User: The target is cytochrome c oxidase assembly factor 6 from Kazachstania, and the binder is a small helical protein. All structures and binding outcomes discussed here are computed predictions, not laboratory results.
Target sequence: MVWIPFISSNKPEFKNNREARKQCWESRDIYFNCLNKIDVISPLDPKNKEIIKKNCHKQEIDFEDNCAKSWISYFKEKRVTDYRNDLIQKQMQQDEQNQNLLQGK
Starting binder, the first reference: QNLSREERRFRRERKRFLKAMKAFAKDLMAELKELKAALKAGLGDKAELKEEIAELEQEIIEVLADDPEALEEFKEFIKNQ

Folding the sequences together gives this model.
């Protein structure tokens, strides 16, 4: 055996994941744009599973192949959280308008 | 009561979101530590590593925006390098 361990690069010195992260973000955007076209907010709701598979299956596979599982979970949860926050803010604004009308202002 | 029902749903969804956010931030922090170690060890292109470190720090700041205490801890971490 002629291996000289300290000379060979038998382990990666450094792996740069910058391009992998960009590919993950891009595939996410493509998938979420597909969800927007079919009016699906939550990809985590089992009620949407069939319509997503029918209309966005390729985009879903590409997104899940390009991203780590923790990233996929975060992006799906953030989409849902952002939508729910927007609904809550719209309800608060409507309640303020109704209260102003009752006060005669 | 629709507002109370929606508030309970929001709190459950927020707990799931915070859990997912922390797992994602942990993965990004591990990558940041590897980049900083490579820079310290003189591995790779120094200018490109510094640029990628700055990009990743900004991504982590954006992820942690929903947890102000964690964001402040991270900002102190990057100030000390």
């Amino acid at each position: 055996m002629v291996w000289i361990p300290f000379i060979s690069s038998n382990k990666p010195e450094f792996k740069n994941n910058r391009e992998a992260r960009k590919q993950c973000w891009e595939s996410r955007d493509i998938y979420f744009n597909c969800l927007n076209k079919i009016d699906v907010i939550s990809p985590l709701d089992p009620k949407n599973k069939e319509i997503i598979k029918k209309n966005c299956h390729k985009q879903e596979i590409d997104f899940e192949d390009n991203c780590a599982k923790s990233w996929i979970s975060y992006f799906k949860e953030k989409r849902v959280t952002d939508y729910r926050n927007d609904l809550i803010q719209k309800q608060m604004q409507q309640d303020e308008q109704n209260q102003n009308l009752l006060q005669g202002k | 009561q629709n507002l109370s029902r929606e508030e309970r749903r929001f709190r459950r969804e927020r707990k799931r979101f915070l859990k997912a956010m922390k797992a994602f931030a942990k993965d990004l922090m591990a990558e940041l530590k590897e980049l900083k170690a490579a820079l310290k060890a003189g591995l790779g292109d120094k200018a490109e590593l510094k640029e990628e470190i700055a990009e990743l720090e900004q991504e982590i700041i954006e992820v942690l925006a929903d947890d102000p205490e964690a964001l402040e801890e991270f900002k102190e971490f990057i100030k000390n390098q």

User: Trial 1 makes two edits in the binder's helix 1, M21I and A23K. How do they alter the way the binder recognises the target?

Model: Predicted recognition is essentially unchanged, so the reference stays as it was. M21 lies against the target's Y74, and I21 does the same: one greasy side chain replaces another. A23 sits at the edge, only just reaching the target's S70, and K23 gets no closer. The lysine probably finds no useful partner there.

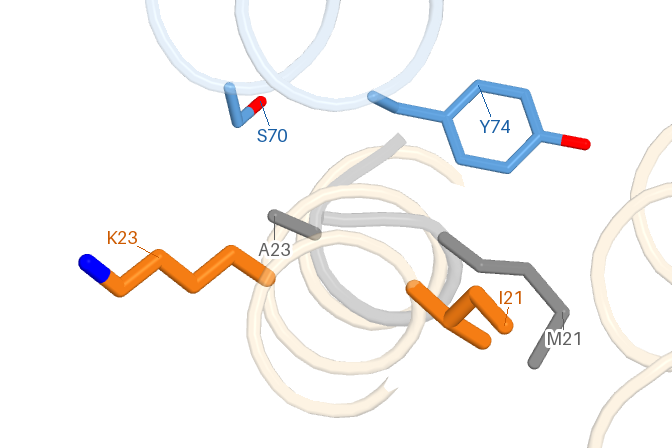
M21I and A23K beside the target's S70 and Y74, with old side chains gray, new ones orange and target residues blue. Here and below, any dashes link polar atoms that lie close in one sampled model; the text follows the consensus of the predictions, so the two can differ.

User: Trial 2 is a single edit in helix 1, E31Q. Does it sacrifice binding strength?

Model: No, predicted strength improves, and Q31 is carried into the reference. E31 touches the target's N17 and forms a salt bridge with its R21. Q31 keeps N17, exchanges the salt bridge for a hydrogen bond to R21, and also rests against the target's W71. The binder's D27 gains contact with W71 too. A likely reason is that a neutral amide sits more comfortably than a charged acid beside an aromatic ring, while still serving the arginine.

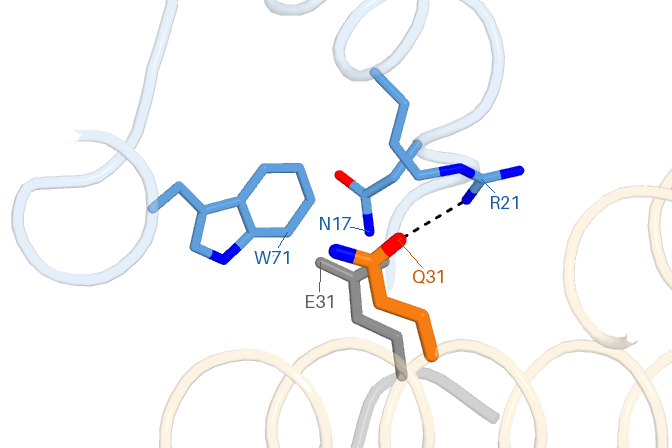
E31Q with the target's N17, R21 and W71.

User: Trial 3 pairs F17Q in helix 1 with E52W in helix 2. After these edits, does the binder bind the target more or less avidly?

Model: Far less avidly, the model suggests, and the reference is kept. F17 lies across the target's Y74, E77, K78 and T81, whereas Q17 only grazes E77 and T81. E52 has a salt bridge with the target's R21 and contacts R18; W52 loses the salt bridge and leans on N16 and R18 instead. The binder also shifts in its modelled position. Losing a large greasy surface and a charge pair could each hurt, but this trial can't separate them.

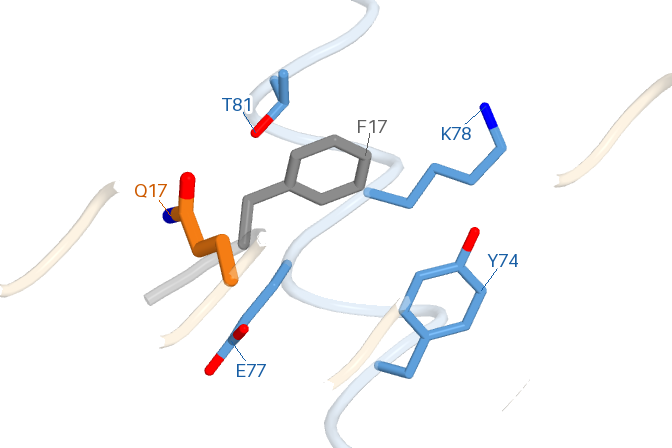
F17Q with the target's Y74, E77, K78 and T81.

User: Trial 4 trims one side chain and reshapes another, both in helix 1: F24L and L35I. Describe the change in predicted affinity.

Model: Predicted affinity rises, and both edits enter the reference. F24 touches the target's W25, W71, Y74 and F75. L24 gives up W25 and F75, keeps W71 and Y74, and meets S70. At the other position, L35 touches the target's F14, but I35 has no lasting contact. The binder resettles, bringing its E6, R9 and F10 against the target's R84 and N85. Perhaps the smaller leucine allows this closer fit, though the edits came together and neither can take the credit.

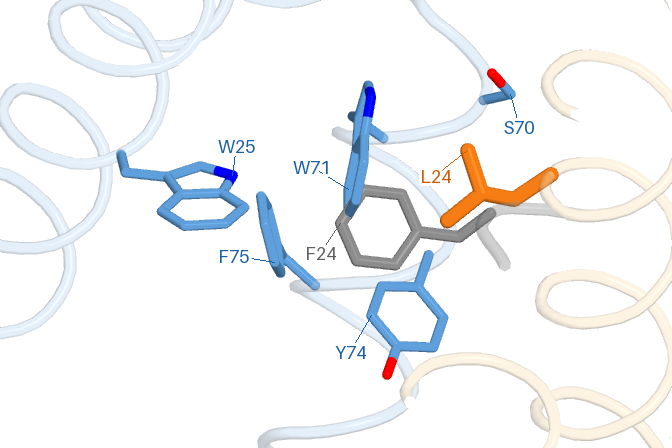
F24L with the target's W25, S70, W71, Y74 and F75.

User: Trial 5 changes F10D and E13Q, both in helix 1. Would that be a gain or a loss for binding to the target?

Model: A loss, and a large one by prediction; the reference stands. F10 covers the target's R84, N85 and I88, while D10 keeps only R84, through a salt bridge. E13 has its own salt bridge with R84 and touches V80. Q13 still touches V80 and hydrogen-bonds to T81 and to the backbone of E77, but its charge pairing is gone. The new polar contacts apparently don't repay what is lost, perhaps chiefly the greasy cover over I88.

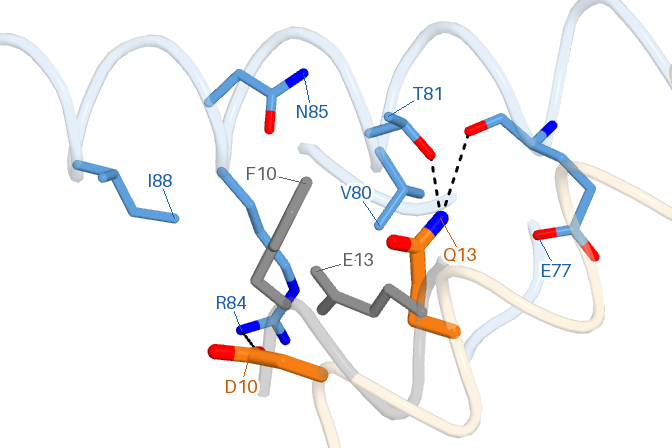
F10D and E13Q with the target's E77, V80, T81, R84, N85 and I88.

User: Trial 6 puts phenylalanine back with L24F and adds L49Y in helix 2. How does this alter the way the binder recognises the target?

Model: Recognition worsens in the prediction, so L24 and L49 remain. F24 regains the target's W25 and F75 but gives up S70. Y49 settles against the target's F14, which L49 hardly reaches. Meanwhile the binder shifts, and its E6 and R9 lose their contacts with the target's R84. More aromatic contact isn't enough here; the bulkier side chains may disturb the fit elsewhere, though which one matters more is unresolved.

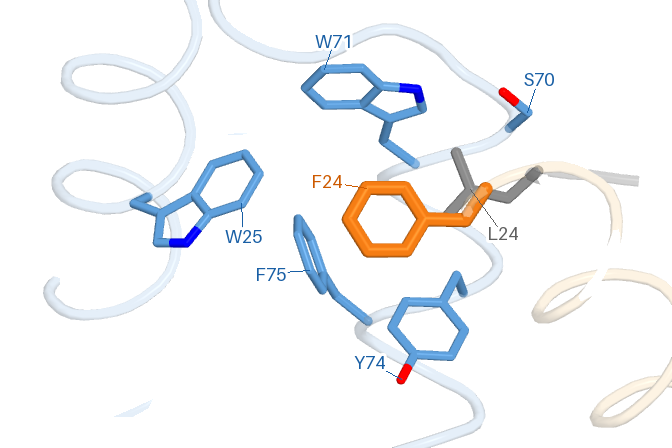
L24F with the target's W25, S70, W71, Y74 and F75.

User: Trial 7 shortens an acid in helix 1 with E13D and swaps an acid for a greasy residue in helix 2 with E59M. Does this sacrifice binding strength?

Model: No, predicted strength is about the same, and the reference doesn't change. D13 keeps the salt bridge with the target's R84 but loses touch with V80. E59 pairs with the target's R21 and also touches W71. M59 drops the charge pairing, stays against both residues and adds W25. The greasy gain may roughly offset the lost charge contact, but with two edits that is only a guess.

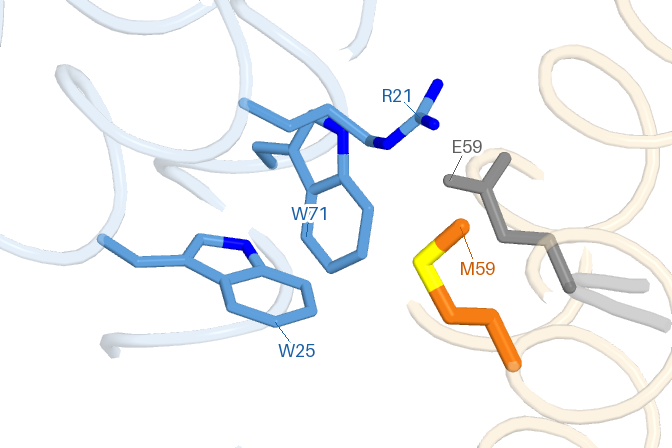
E59M with the target's R21, W25 and W71.

User: Trial 8 uses I35L in helix 1 and E59I in helix 2. After these edits, does the binder bind more or less avidly?

Model: More avidly, according to the prediction, and both edits join the reference. Neither I35 nor L35 makes a lasting contact with the target. At 59, the acid's salt bridge with the target's R21 disappears, but I59 still lies against R21 and W71 and adds W25. A greasy side chain plausibly suits the two tryptophans better than a charged one. Yet M59 reaches the same residues without a predicted gain, so contacts alone don't explain the improvement, and I35L may contribute.

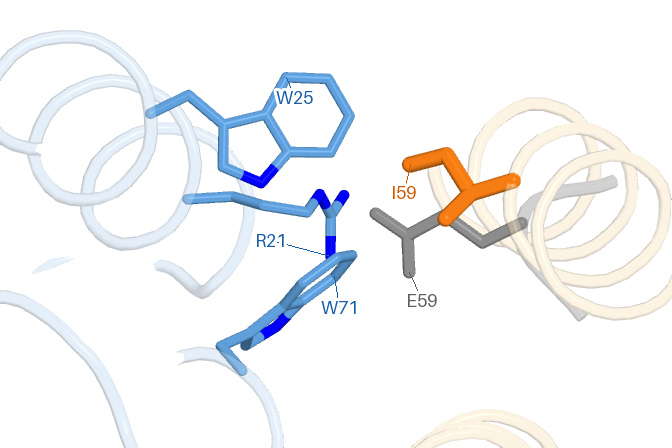
E59I with the target's R21, W25 and W71.

User: Trial 9 is one edit in helix 1, L24W. Describe the change in predicted affinity.

Model: Predicted affinity falls steeply, and L24 stays. L24 nestles against the target's S70, W71 and Y74. With W24 the model can't settle on a reliable placement, so its new contacts can't be read. The likeliest reason is size: tryptophan is much bulkier than leucine. Here the edit stands alone, so the loss belongs to it.

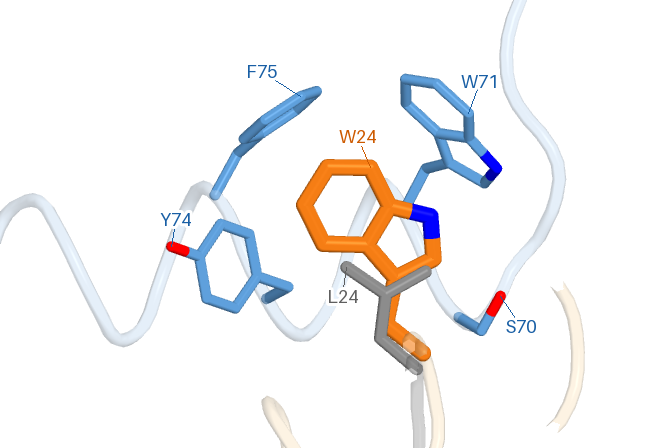
L24W with the target's S70, W71, Y74 and F75.

User: Trial 10 combines R9Q and F10Y, neighbours in helix 1. Would that be a gain or a loss for binding?

Model: Neither one, by prediction, and the reference stays. R9 sits near the target's R84, an unfavourable meeting of like charges. Q9 removes that clash and touches R84, yet no overall benefit appears. Y10 holds the same target residues as F10, R84 and I88, as might be expected when the aromatic ring is retained.

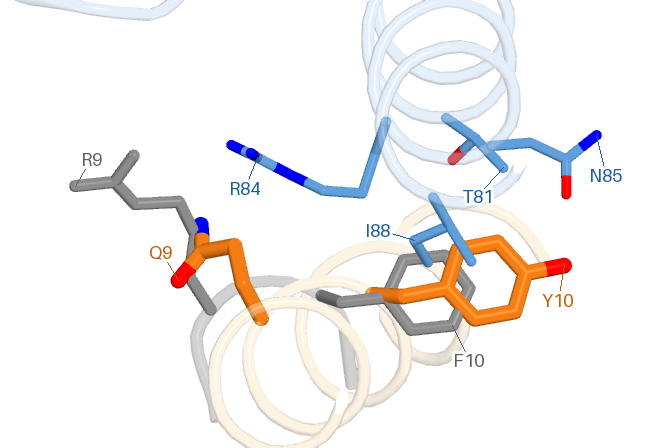
R9Q and F10Y with the target's T81, R84, N85 and I88.

User: Trial 11 tests E13Q by itself. How does it alter the way the binder recognises the target?

Model: Predicted recognition is about the same, so E13 remains in the reference. E13 touches the target's V80 and has a salt bridge with R84; Q13 loses V80 and holds R84 by a hydrogen bond. That exchange seems to be tolerated. It also makes F10D the likelier culprit in trial 5, although the reference was different then.

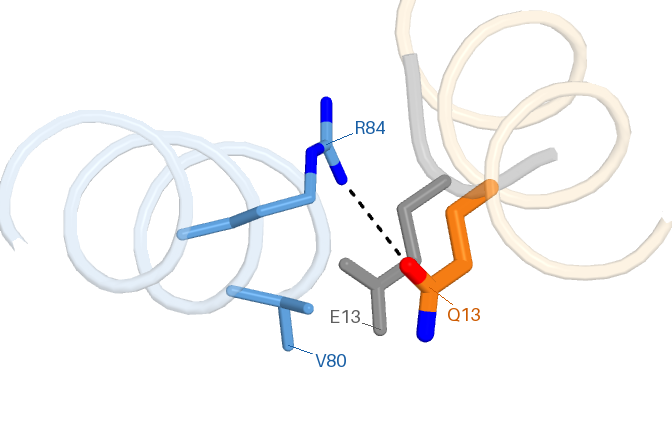
E13Q with the target's V80 and R84.

User: Trial 12 makes two edits in helix 2, E55Q and I59Y. Do they sacrifice binding strength?

Model: Yes, some strength is sacrificed in the prediction, and neither edit is kept. E55 has salt bridges with the target's R18 and R21, while Q55 keeps only a hydrogen bond to R21. Y59 stays by R21 but leaves W25 and W71, the tryptophans I59 covers. The binder's E52 picks up salt bridges with both arginines, apparently without making up the difference. Lost charge and lost greasy contact are both plausible reasons.

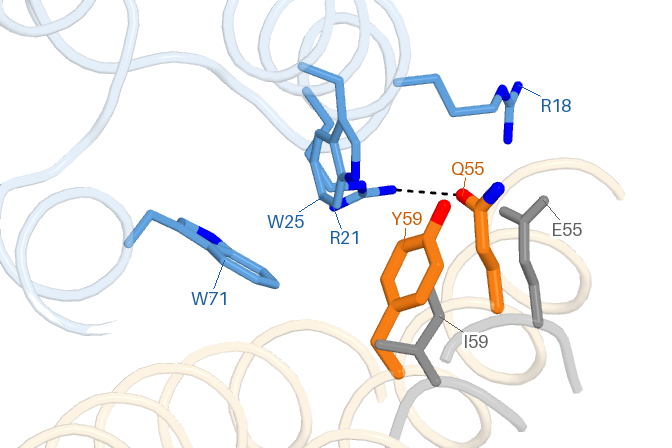
E55Q and I59Y with the target's R18, R21, W25 and W71.

User: Trial 13 pairs R9A with L24F, both in helix 1. After these edits, does the binder bind more or less avidly?

Model: Much less avidly, the prediction says; the reference holds. A9 escapes the like charge of the target's R84 but makes no lasting contact itself. F24 trades S70 for F75 while keeping W71 and Y74. Elsewhere, the binder's I59 loses R21 and W71, which may reflect the bulkier ring upsetting the neighbouring fit. The share due to each edit is unknown.

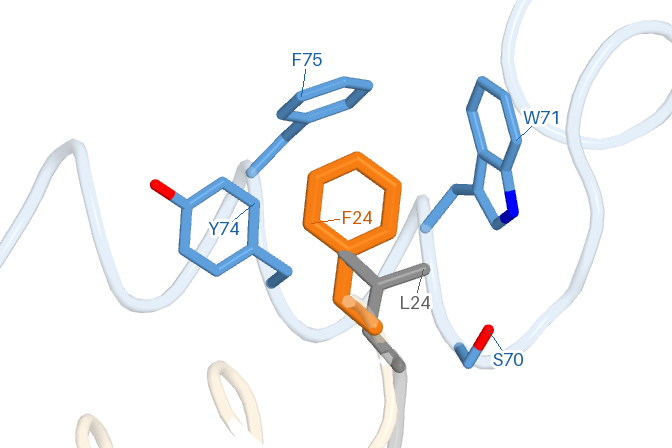
L24F with the target's S70, W71, Y74 and F75.

User: Trial 14 reverses a charge near the start of helix 1, E6R. Describe the change in predicted affinity.

Model: Predicted affinity holds roughly steady, and E6 stays. Neither E6 in the current reference nor R6 has a lasting contact with the target, which fits the small effect.

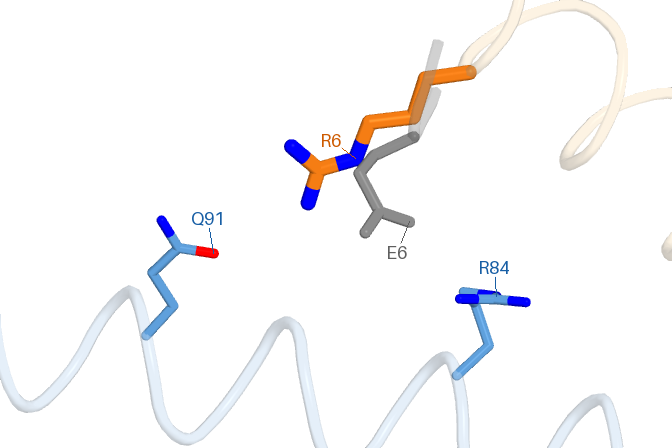
E6R with the target's R84 and Q91.

User: Trial 15 tries the other common positive residue there, E6K. Would it be a gain or a loss for binding?

Model: Neither one, as far as the model can tell, so the reference is unchanged. K6, like E6, finds no steady partner on the target. At this position the charge appears to matter little.

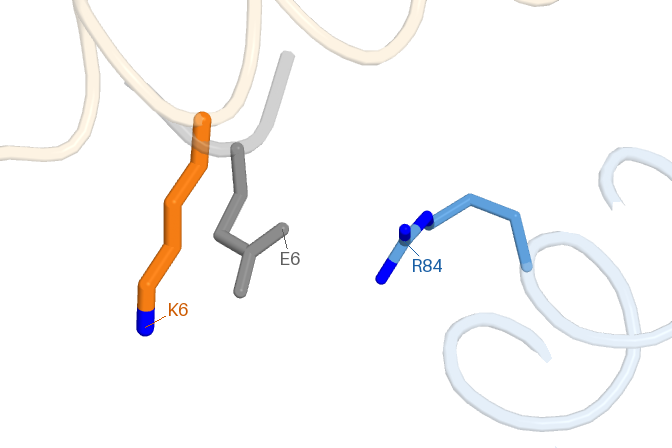
E6K with the target's R84.

User: Trial 16 changes F17Y and L24M in helix 1. How do they alter the way the binder recognises the target?

Model: Recognition worsens in the prediction, and F17 and L24 are retained. Y17 touches the same target residues as F17: Y74, E77, K78 and T81. M24 keeps W71 and Y74 but swaps S70 for F75, and the binder's I59 loses R21. The added hydroxyl or the longer, more flexible methionine might be at fault, but the contacts don't settle which.

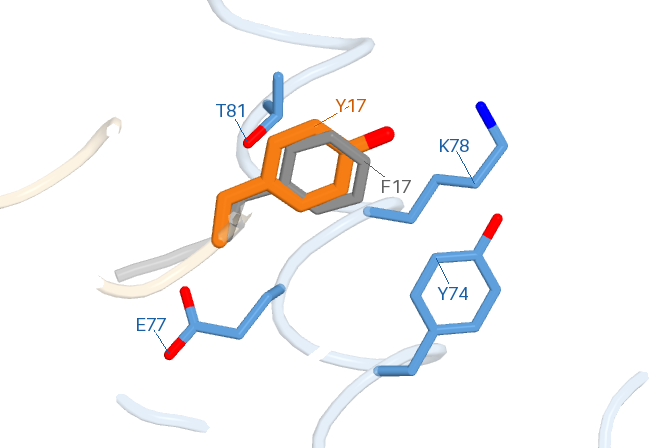
F17Y with the target's Y74, E77, K78 and T81.

User: Trial 17 combines F17Q in helix 1 with I59E in helix 2. Does this sacrifice binding strength?

Model: Yes, a great deal of it by prediction, and the reference survives. Q17 keeps E77, K78 and T81 but loses the target's Y74. E59 keeps R21 but loses W25 and W71. Both edits put polar groups where greasy ones had met aromatic rings, a plausible reason for the drop, though their shares can't be separated.

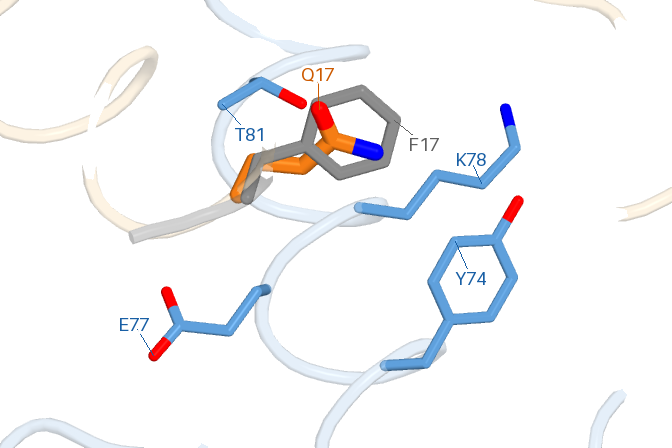
F17Q with the target's Y74, E77, K78 and T81.

User: Which design is the overall best, and how does it differ from the start?

Model: It is the reference set in trial 8, predicted to bind far better than the starting design, with a confidently modelled interface. It differs by E31Q, F24L and E59I; position 35 has returned to leucine.
Final binder sequence: QNLSREERRFRRERKRFLKAMKALAKDLMAQLKELKAALKAGLGDKAELKEEIAELEQIIIEVLADDPEALEEFKEFIKNQ

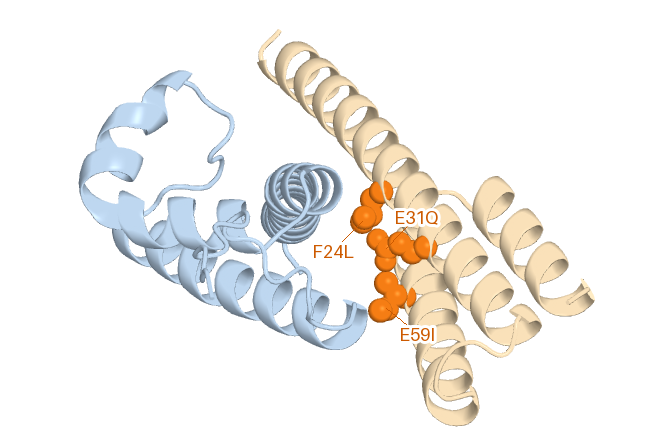
The whole final complex, target pale blue and binder pale orange, with side chains that differ from the start as orange spheres.

User: So what does this target want from a binder?

Model: The predictions favor a greasy core with charged and polar residues around it. In helix 1, F17 should stay aromatic and greasy against the target's Y74, E77, K78 and T81: both pairs containing F17Q fall far behind, and the pair with F17Y also loses. Position 24 favors leucine against S70, W71 and Y74. Tryptophan fails there alone, while phenylalanine and methionine lose only in company, so the case against them is weaker. Position 10 favors an aromatic ring over R84 and I88, and an acid there looks risky.

In helix 2, position 59 favors isoleucine beside W25 and W71. Methionine gave no clear gain, and tyrosine or glutamate came with losses, though every test there was paired.

Around that core, Q31 suits R21 and W71, the clearest single gain. Acids at 51, 52 and 55 answer the target's R18 and R21; replacing E52 or E55 accompanied losses, but never alone. R16 pairs with E77, though it was never varied. Position 13 tolerates glutamate or glutamine near R84, and position 6 has little influence. Above all, avoid forcing bulk in at 24 or polar groups into the greasy core.